Picture a protein surface crowded with arginines, with patches of valine, proline and tryptophan lying between them. That was the problem posed by this site on the 2'-5' RNA ligase from Actinomycetes. An arginine gives up water when a partner covers it, so it needs an acid in return, while the greasy patches want the opposite: side chains with little charge and a good deal of surface. A binder had to serve both demands within a few helical turns, and also cope with a few acids on the target that would repel its own. Everything reported here, structures and changes in binding alike, was computed, not measured.

The target, as modelled: MVQSVELVLDARLDAGVREEWALLLEAGLPSQARHTGASNAPHVTLGVAGTVDESAERALADVHYGSSEPLRLGGLLVFPGRTSVVSRAVVPTAGLLEIHRSVDAALEGLPGRPPTTAPGAWTPHVTLARRLDAGQLAAALALLADRPRELVGTIRCGRRWDADARATWDVGTVA

The starting binder, a three-helix minibinder of 81 residues: GNEEALKELEKLKEQAEKLYEELVKSGSNDYSASYQADEVFDLLEDMDEVLSDDDDASEYYDLLLDFKDDLAYMEEKAKKR

Predicted complex (target, then binder):
């Protein structure tokens, strides 16, 4: 019963992130590349809700997911814990924050929305790997150290992810 | 077989969803619960990636054990906050 709205990367950014996934996997480290399903793609989570009703679906379809500013995947970002998550941070340009605010507005009033996806509290990122222990984290950072400081491209579209239906579909416009 | 592993993964997903909902409700008054909800959301996303391609049955058993360990840890962390 967890529903999300995501940004889908253009082909160049997608390929760049998948190269980083592959580097980790080939080194024997955790990587998002371990998932073989067709829906597995690099993305930025814009918003989350417990349910998305038909009114919210229509509002999400009307959001403009494009920006005149490039989409910039910045430096490495670590979410620490018993095991860690390594991501690329996404530079929070004014255009990106406007898209995020539009999605937040489309989800207004729905149950199950975590505070960390609210405007002002959101940390945009693209996940590279989960479940890294301390040694694996160090190895991952060393391996990724030679990668470009930023990966730059554009947004391809918005994407709805319905965990209950096991379905994804493109939403909104970028032009 | 493959159907048994998928059935068990669905049960784990339901457990994780319940934990997520509890943490989101608590998060309105507790940032620690909000950040724990993010961890459970990442786990749910991982589970849903696996469920999206049930033809990849050869990895289900190892992933299921990883998911069980992650959820058990997250449940224990939630009890201590």
């Amino acid at each position: 019963m967890v529903q999300s709205v995501e940004l889908v990367l253009d082909a160049r950014l997608d390929a760049g992130v998948r190269e980083e996934w592959a580097l980790l996997l080939e080194a024997g480290l955790p990587s998002q590349a371990r998932h073989t399903g067709a829906s597995n793609a690099p993305h930025v989570t814009l918003g989350v809700a417990g349910t998305v009703d038909e009114s919210a679906e229509r509002a999400l379809a009307d959001v403009h997911y494009g920006s005149s500013e490039p989409l910039r995947l910045g430096g490495l970002l670590v979410f620490p814990g018993r095991t860690s998550v390594v991501s690329r941070a996404v530079v929070p340009t004014a255009g990106l924050l406007e898209i995020h605010r539009s999605v937040d507005a489309a989800l207004e009033g729905l149950p199950g929305r975590p505070p960390t996806t609210a405007p002002g509290a959101w940390t945009p990122h693209v996940t590279l790997a989960r479940r890294l222990d301390a040694g694996q984290l160090a190895a991952a950072l060393a391996l990724l150290a030679d990668r470009p400081r930023e990966l730059v491209g554009t947004i391809r579209c918005g994407r709805r992810w319905d965990a209950d239906a096991r379905a994804t579909w493109d939403v909104g416009t970028v032009a | 077989g493959n159907e048994e592993a998928l059935k068990e993964l669905e049960k784990l997903k339901e457990q994780a969803e319940k934990l997520y909902e509890e943490l989101v409700k608590s998060g309105s008054n507790d940032y620690s619960a909000s950040y724990q909800a993010d961890e459970v959301f990442d786990l749910l996303e991982d589970m849903d990636e696996v469920l999206s391609d049930d033809d990849d049955a050869s990895e289900y058993y190892d992933l299921l054990l990883d998911f069980k360990d992650d959820l058990a840890y997250m449940e224990e962390k939630a009890k201590k906050r």

In the starting model, the middle helix did much of the work. Its Asp42, Glu45 and Asp46 paired with the target's Arg130 and Arg131, and its Phe41 lay against the target's Val2 and Val48. On the first helix, Glu10 paired with the target's Arg166, and Tyr20 rested on Val2. On the third, Asp70 reached the target's Arg82 and Arg131. Each mutant was compared with the reference, meaning the best design so far.

The first mutant carried one edit on helix 1, Tyr20Phe. Predicted affinity for the target after Tyr20Phe improved, and the edit was carried forward. Tyr20 had rested on the target's Val2 alone; Phe20 touched Val2, Val48 and Pro114. The likely reason is that losing the hydroxyl suited a greasy neighborhood.

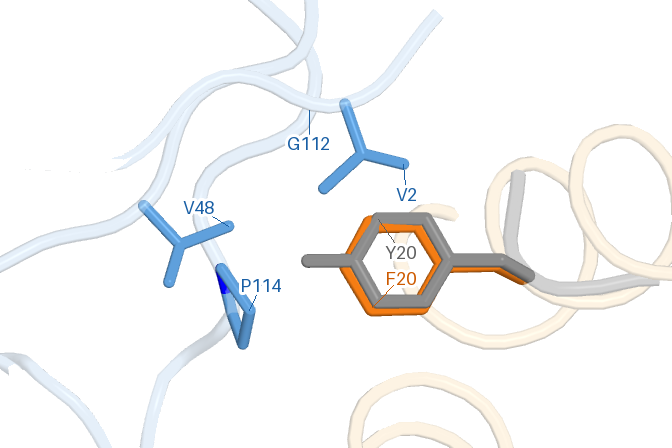
Close-up of Tyr20Phe, old side chain gray and new one orange, with the target's Val2, Val48, Gly112 and Pro114 in blue. Here and below, any dashes link polar atoms that lie close in one sampled model; only those that persist from model to model count as bonds in the text.

The next mutant carried two edits on helix 2, Glu45Asp and Glu49Arg. The predicted binding call for the pair against the target was a loss, so the reference stayed. Glu45 had paired with the target's Arg130, despite sitting near the like-charged Glu6; the shorter Asp45 only grazed Arg130 and His43. Glu49 had also paired with Arg130 and hydrogen-bonded to Gln32 and His35. Arg49 turned to Glu6, Ser39 and Trp161 instead. Two acids facing Arg130 had been weakened or removed, which may explain the loss, though the edits can't be separated.

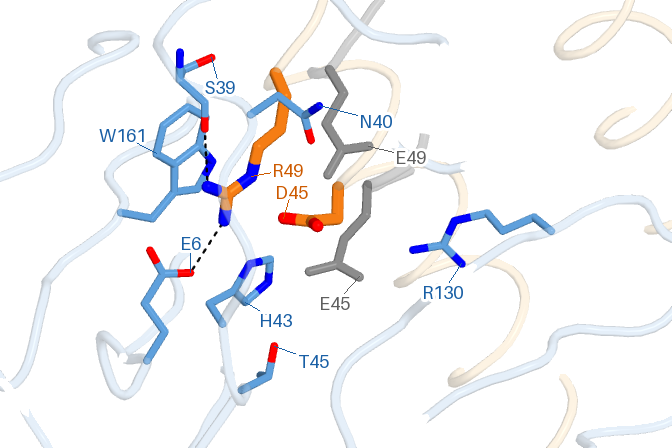
Close-up of Glu45Asp and Glu49Arg, with the target's Glu6, Ser39, Asn40, His43, Thr45, Arg130 and Trp161.

Then came Ser52Pro on helix 2 with Phe67Leu on helix 3. It was this pair whose consequences were modelled next: predicted binding worsened by a wide margin, and the reference stayed. Before the edits, both residues made only marginal contacts, Ser52 with the target's Gly37, Ser39 and Trp161, and Phe67 with Arg131. Afterward neither made a lasting one, and the whole binder settled elsewhere, giving up Glu10's salt bridge with Arg166. Proline fits poorly inside a helix, so Pro52 may have disturbed the fold, but Leu67 could have contributed.

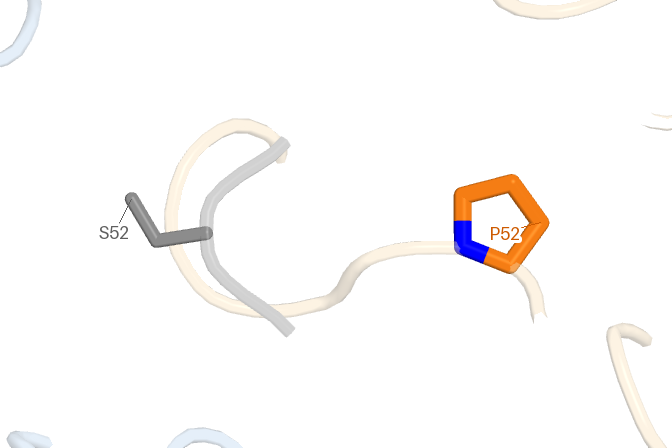
Close-up of Ser52Pro, with the old binder laid onto the new pose and no target residue close enough to be drawn.

The following mutant had Leu51Phe, on helix 2. Predicted affinity for the target after Leu51Phe was reduced, and the reference stayed. Both side chains lay against the target's Arg166, so the direct contact was kept. Elsewhere, Val24 lost Arg113, and Asp69 lost a hydrogen bond from its backbone to Arg82. The bulkier ring may have nudged the binder slightly out of place.

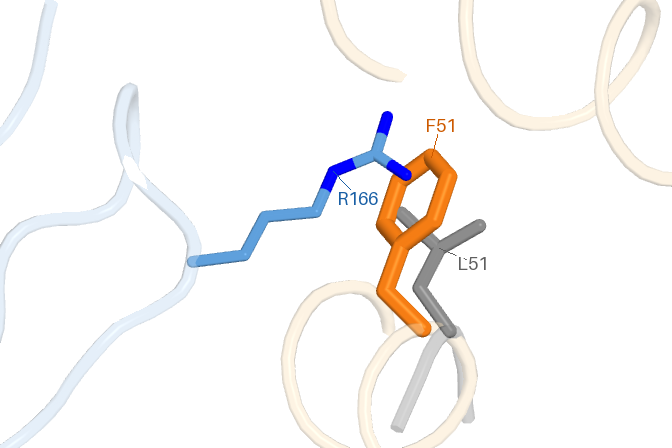
Close-up of Leu51Phe beside the target's Arg166.

Another mutant paired Val24Tyr on helix 1 with Glu49Ser on helix 2. The predicted binding call for these edits against the target was a loss, and a large one; neither was kept. Tyr24 still covered the target's Gly112 and Arg113 but let go of Pro114. Ser49 kept some packing on His35, but the hydrogen bonds to Gln32 and His35 and the salt bridge to Arg130 were gone. Phe20 also came away from Val2 and Val48. Serine is short and uncharged, a plausible part of the trouble, but the model can't divide the blame.

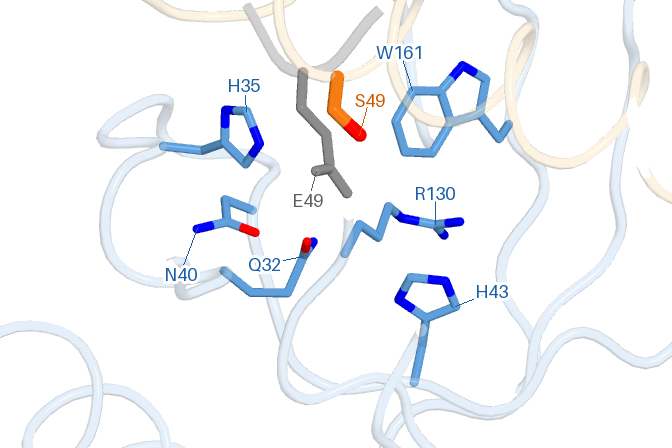
Close-up of Glu49Ser, with the target's Gln32, His35, Asn40, His43, Arg130 and Trp161.

Position 20 came up again in a mutant with Phe20Leu and, in the loop after helix 2, Asp54Ala. It was this pair whose effect was computed next: predicted binding worsened, and the reference kept Phe20 and Asp54. Phe20 had covered the target's Val2, Val48 and Pro114; Leu20 only skimmed Val2. Asp54 had held Thr36 through its backbone, and that bond vanished too. Leucine's smaller surface probably mattered, although the loop edit came with it.

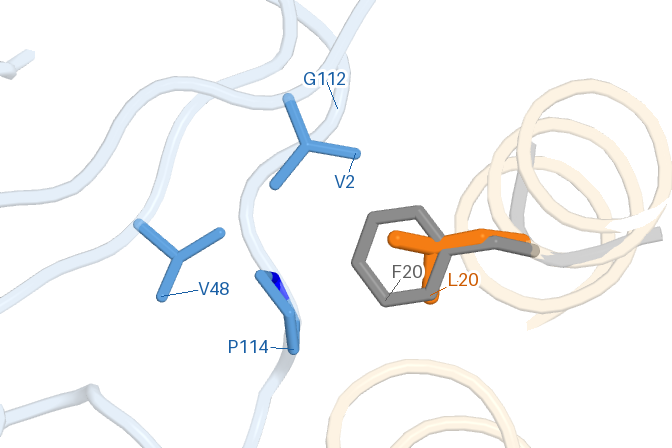
Close-up of Phe20Leu, with the target's Val2, Val48, Gly112 and Pro114.

Next were two neighbors on helix 2, Glu45Gln and Asp46Glu. Predicted affinity for the target after this double edit improved, and both were carried forward. Glu45 had paired with the target's Arg130 while crowding Glu6. Gln45 hydrogen-bonded to Glu6 and His43 and lay on Trp161. Asp46 had been bonded to Arg34 and His35; the longer Glu46 kept His35, packed on it, and paired with Arg131. Removing a negative charge beside Glu6 probably helped, but the two edits share the credit.

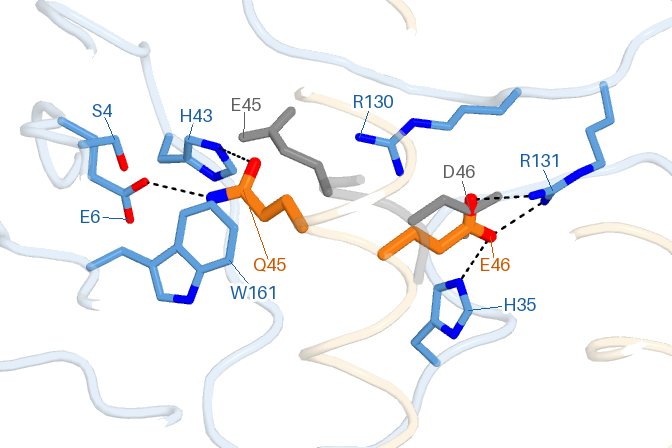
Close-up of Glu45Gln and Asp46Glu, with the target's Ser4, Glu6, His35, His43, Arg130, Arg131 and Trp161.

The next mutant bore Phe41Leu, in the middle of helix 2. The predicted binding call for Phe41Leu against the target was a loss, and Phe41 remained. The phenyl ring had spanned the target's Val2, Ser4, Thr45, Val48 and Trp161; leucine held only Val48 and Trp161. Ser34 also lost its contacts with Thr116. The likely reason is simply less greasy surface covered.

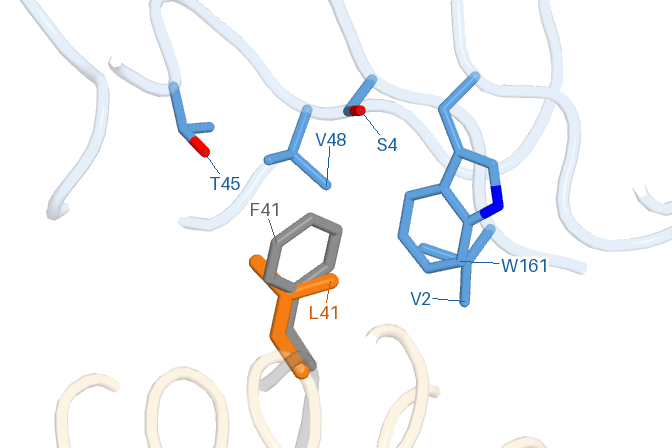
Close-up of Phe41Leu, with the target's Val2, Ser4, Thr45, Val48 and Trp161.

On helix 3, the edit was Phe67Tyr. It was Phe67Tyr whose consequences were modelled here: predicted binding worsened greatly, and Phe67 stayed. Both rings packed on the target's Arg131. Farther off, Lys13 lost Ala163, and Tyr31 lost Pro115 and Ala121. Those changes hardly account for so large a drop from one hydroxyl, and the contacts leave its cause open.

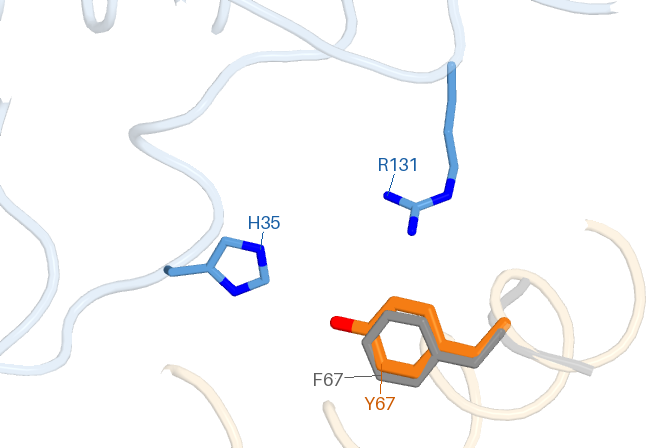
Close-up of Phe67Tyr, with the target's His35 and Arg131.

Another mutant combined Gln45Leu on helix 2 with Asp55Pro in the loop that follows. Predicted affinity for the target after these edits was sharply reduced, and the reference was unchanged. Gln45 had bonded to the target's Glu6 and His43 and lain on Trp161; Leu45 barely brushed Arg130. Residue 55 made no lasting contact before or after. The binder shifted, and Lys13 lost its hold on Ala163. Leucine can't hydrogen-bond through its side chain, which may have left Glu6 poorly served, but proline could have altered the loop as well.

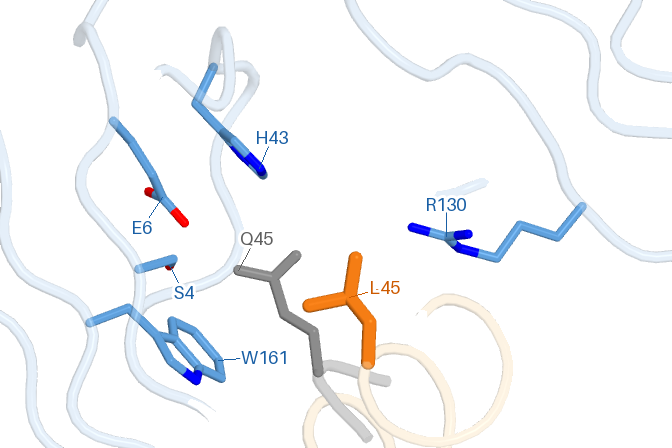
Close-up of Gln45Leu, with the target's Ser4, Glu6, His43, Arg130 and Trp161.

Near the start of helix 2, the edit was Ser34Ala. The predicted binding call for Ser34Ala against the target was no change, and the reference kept Ser34. The serine had touched the target's Pro115 and Thr116 and hydrogen-bonded to Thr116, at both its side chain and its backbone. Alanine kept only Pro115, while Asp38 gained packing on Thr116. Those hydrogen bonds were apparently worth little on balance.

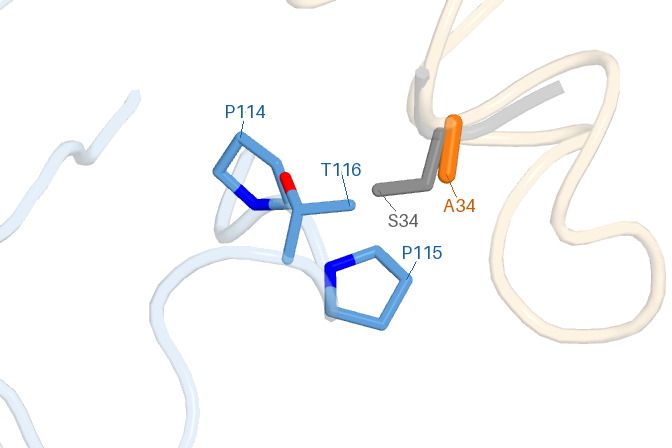
Close-up of Ser34Ala, with the target's Pro114, Pro115 and Thr116.

Farther along the same helix came Leu44Val. It was Leu44Val whose effect was computed next: predicted binding held, and the reference kept Leu44. Leucine had rested on the target's Val2, whereas valine rested on Trp161. Glu17 picked up Val2, and Asp53 lost a hydrogen bond to Thr36. One greasy contact seems to have been traded for another.

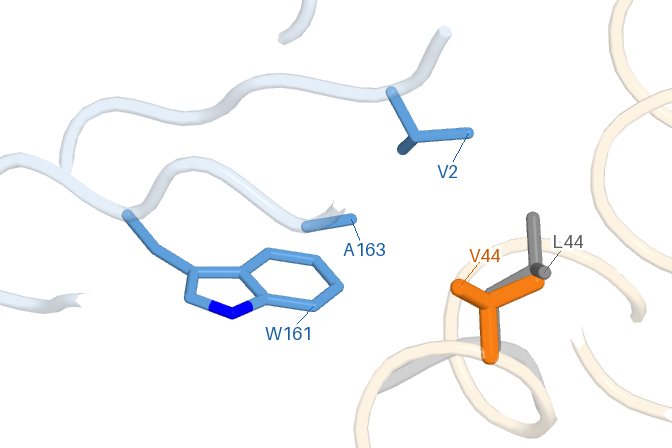
Close-up of Leu44Val, with the target's Val2, Trp161 and Ala163.

Two adjacent edits followed on helix 2, Asp48Glu and Glu49Arg. Predicted affinity for the target after the pair was greatly reduced, and neither was adopted. Asp48 had hydrogen-bonded to the target's Trp161 and packed on it; Glu48 reached Ala163 instead. Glu49, which in this reference merely lay on Asn40, became an arginine paired with Glu6 and stacked against Trp161. Even so, the binder moved, and Glu10 lost its salt bridge with Arg166. Extra positive charge on an arginine-rich surface may have cost more than the new pairing returned.

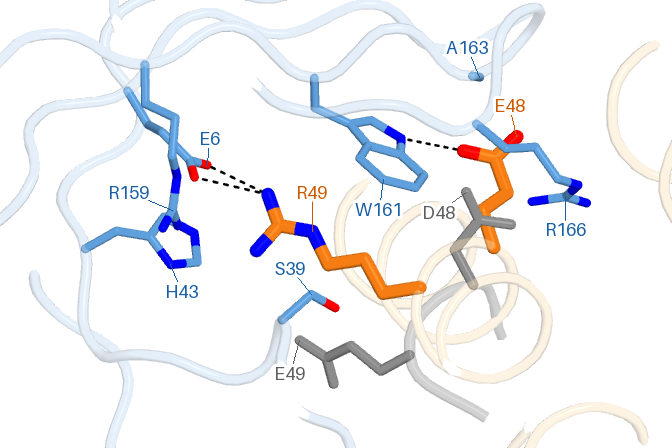
Close-up of Asp48Glu and Glu49Arg, with the target's Glu6, Ser39, His43, Arg159, Trp161, Ala163 and Arg166.

The next mutant, also edited twice on helix 2, carried Leu44Ile and Glu49Tyr. The predicted binding call for this pair against the target was a gain, and both edits were carried forward. Ile44 moved from the target's Val2 to Trp161, much as Val44 had. Tyr49 covered His35, Ser39 and Asn40, where Glu49 had touched only Asn40. The broad aromatic ring is a reasonable explanation, but Ile44 was never tried alone, so the credit belongs to the pair.

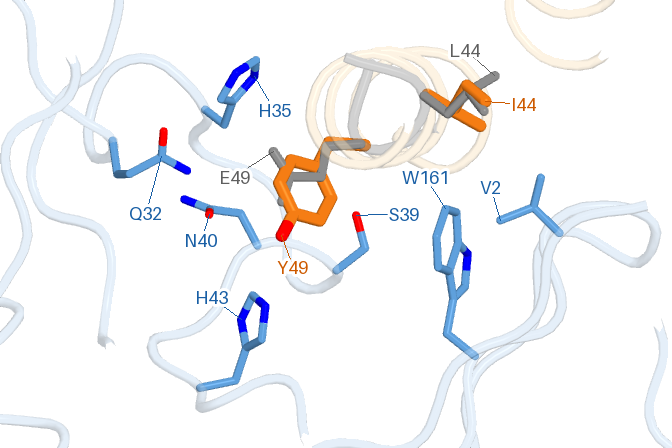
Close-up of Leu44Ile and Glu49Tyr, with the target's Val2, Gln32, His35, Ser39, Asn40, His43 and Trp161.

Then came Glu17Gln on helix 1 with Val50Arg on helix 2. It was this pair whose consequences were modelled: predicted binding worsened, and the reference stayed. Glu17 had sat near the target's like-charged Asp164, and Gln17 hydrogen-bonded to it. Val50 had grazed His35, while Arg50 packed on it and bonded to the backbone of Arg34. These contacts look favorable and don't explain the loss. Another positive charge near Arg34 is one possible cost.

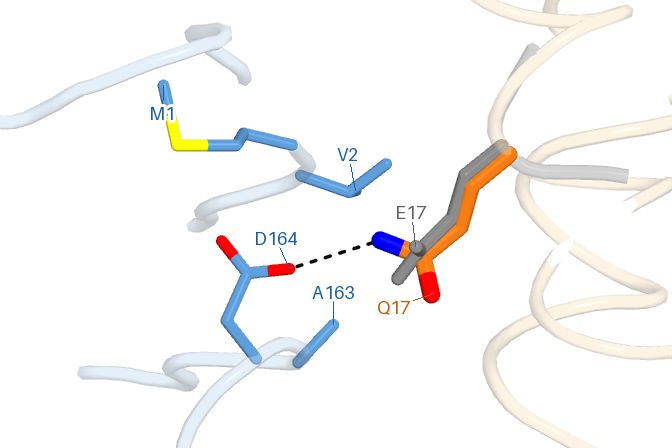
Close-up of Glu17Gln, with the target's Met1, Val2, Ala163 and Asp164.

Back on helix 1, the edit was Glu21Lys. Predicted affinity for the target after Glu21Lys was unchanged, and Glu21 stayed. The glutamate had only grazed the target's Met1, and the lysine made no lasting contact. Even a reversal of charge seemed to matter little at so marginal a position.

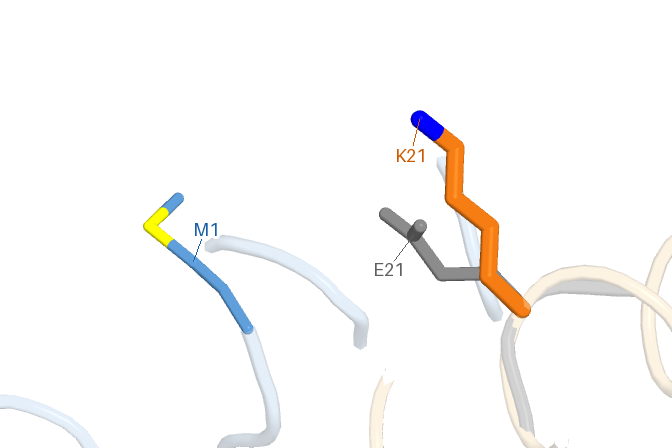
Close-up of Glu21Lys beside the target's Met1.

Another mutant carried Phe41Asp and Glu46Asp, both on helix 2. The predicted binding call for the pair against the target was a loss, again a large one, and neither edit was kept. Phe41's broad contact shrank to a faint touch on the target's Val48. Asp46 still lay on Arg130 and Arg131 but lost the salt bridges to them, along with His35. A charged side chain in a greasy patch is a likely culprit, though the shortened acid may share the blame.

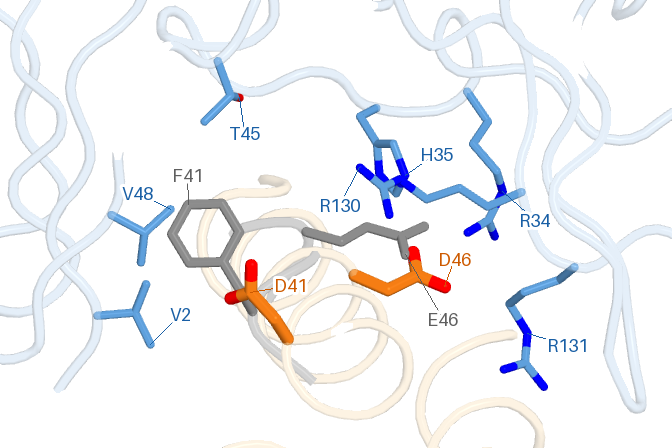
Close-up of Phe41Asp and Glu46Asp, with the target's Val2, Arg34, His35, Thr45, Val48, Arg130 and Arg131.

One turn before Phe41, the edit was Asp38Phe. It was Asp38Phe whose effect was computed: predicted binding held, and the reference kept Asp38. The aspartate had hydrogen-bonded to the target's Thr116. Phenylalanine gave that up and spread over Thr45, Val48, Thr117 and His125, while Val24 lost Pro114. The new greasy contact probably about offset what was lost.

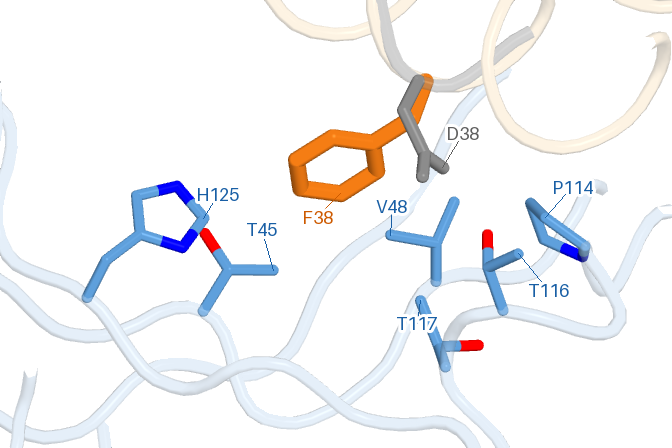
Close-up of Asp38Phe, with the target's Thr45, Val48, Pro114, Thr116, Thr117 and His125.

That left the reference with Phe20, Ile44, Gln45, Glu46 and Tyr49 as the best design overall, predicted to bind far better than the start.

The best design: GNEEALKELEKLKEQAEKLFEELVKSGSNDYSASYQADEVFDLIQEMDYVLSDDDDASEYYDLLLDFKDDLAYMEEKAKKR

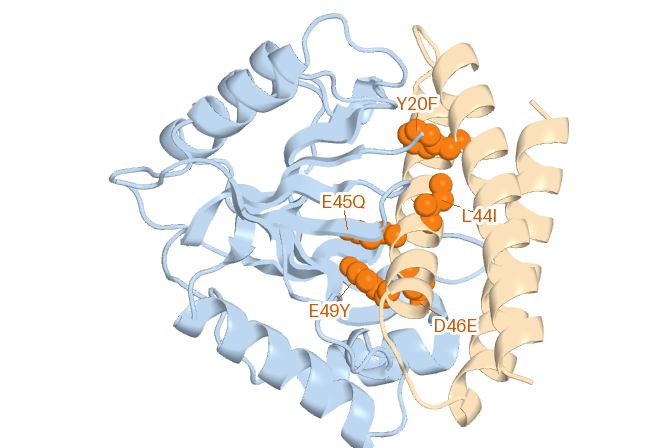
The whole final complex, target pale blue and binder pale orange, with the side chains that differ from the start as orange spheres.

So what did this target want from a binder? The predictions favored flat, greasy rings at 20 and 41, over the target's Val2 and its neighbors. Phe41 has the firmer support, since leucine alone cost affinity there; at 20, phenylalanine alone beat tyrosine, while leucine lost in company. Position 67 favored phenylalanine too, for reasons the contacts don't reveal, and 51 favored leucine over a larger ring.

Facing the arginines, the models favored acids. Glu10, Asp42, Glu46 and Asp70 all formed salt bridges in the best design, although only position 46 was varied, and always alongside another edit. Beside the target's Glu6, a neutral, hydrogen-bonding glutamine at 45 looked best, again from paired edits. At 49, tyrosine came with a gain, while arginine and serine came with losses, never alone.

Positions 21, 34, 38 and 44 tolerated the single changes tried, so they offer room for other needs. What the predictions advise against is charge or lost bulk at 41 and, more tentatively, added arginines at 49 or 50 and prolines at 52 or 55. Match the arginines with acids, keep the greasy patches covered, and treat each of these preferences as a hypothesis for the bench.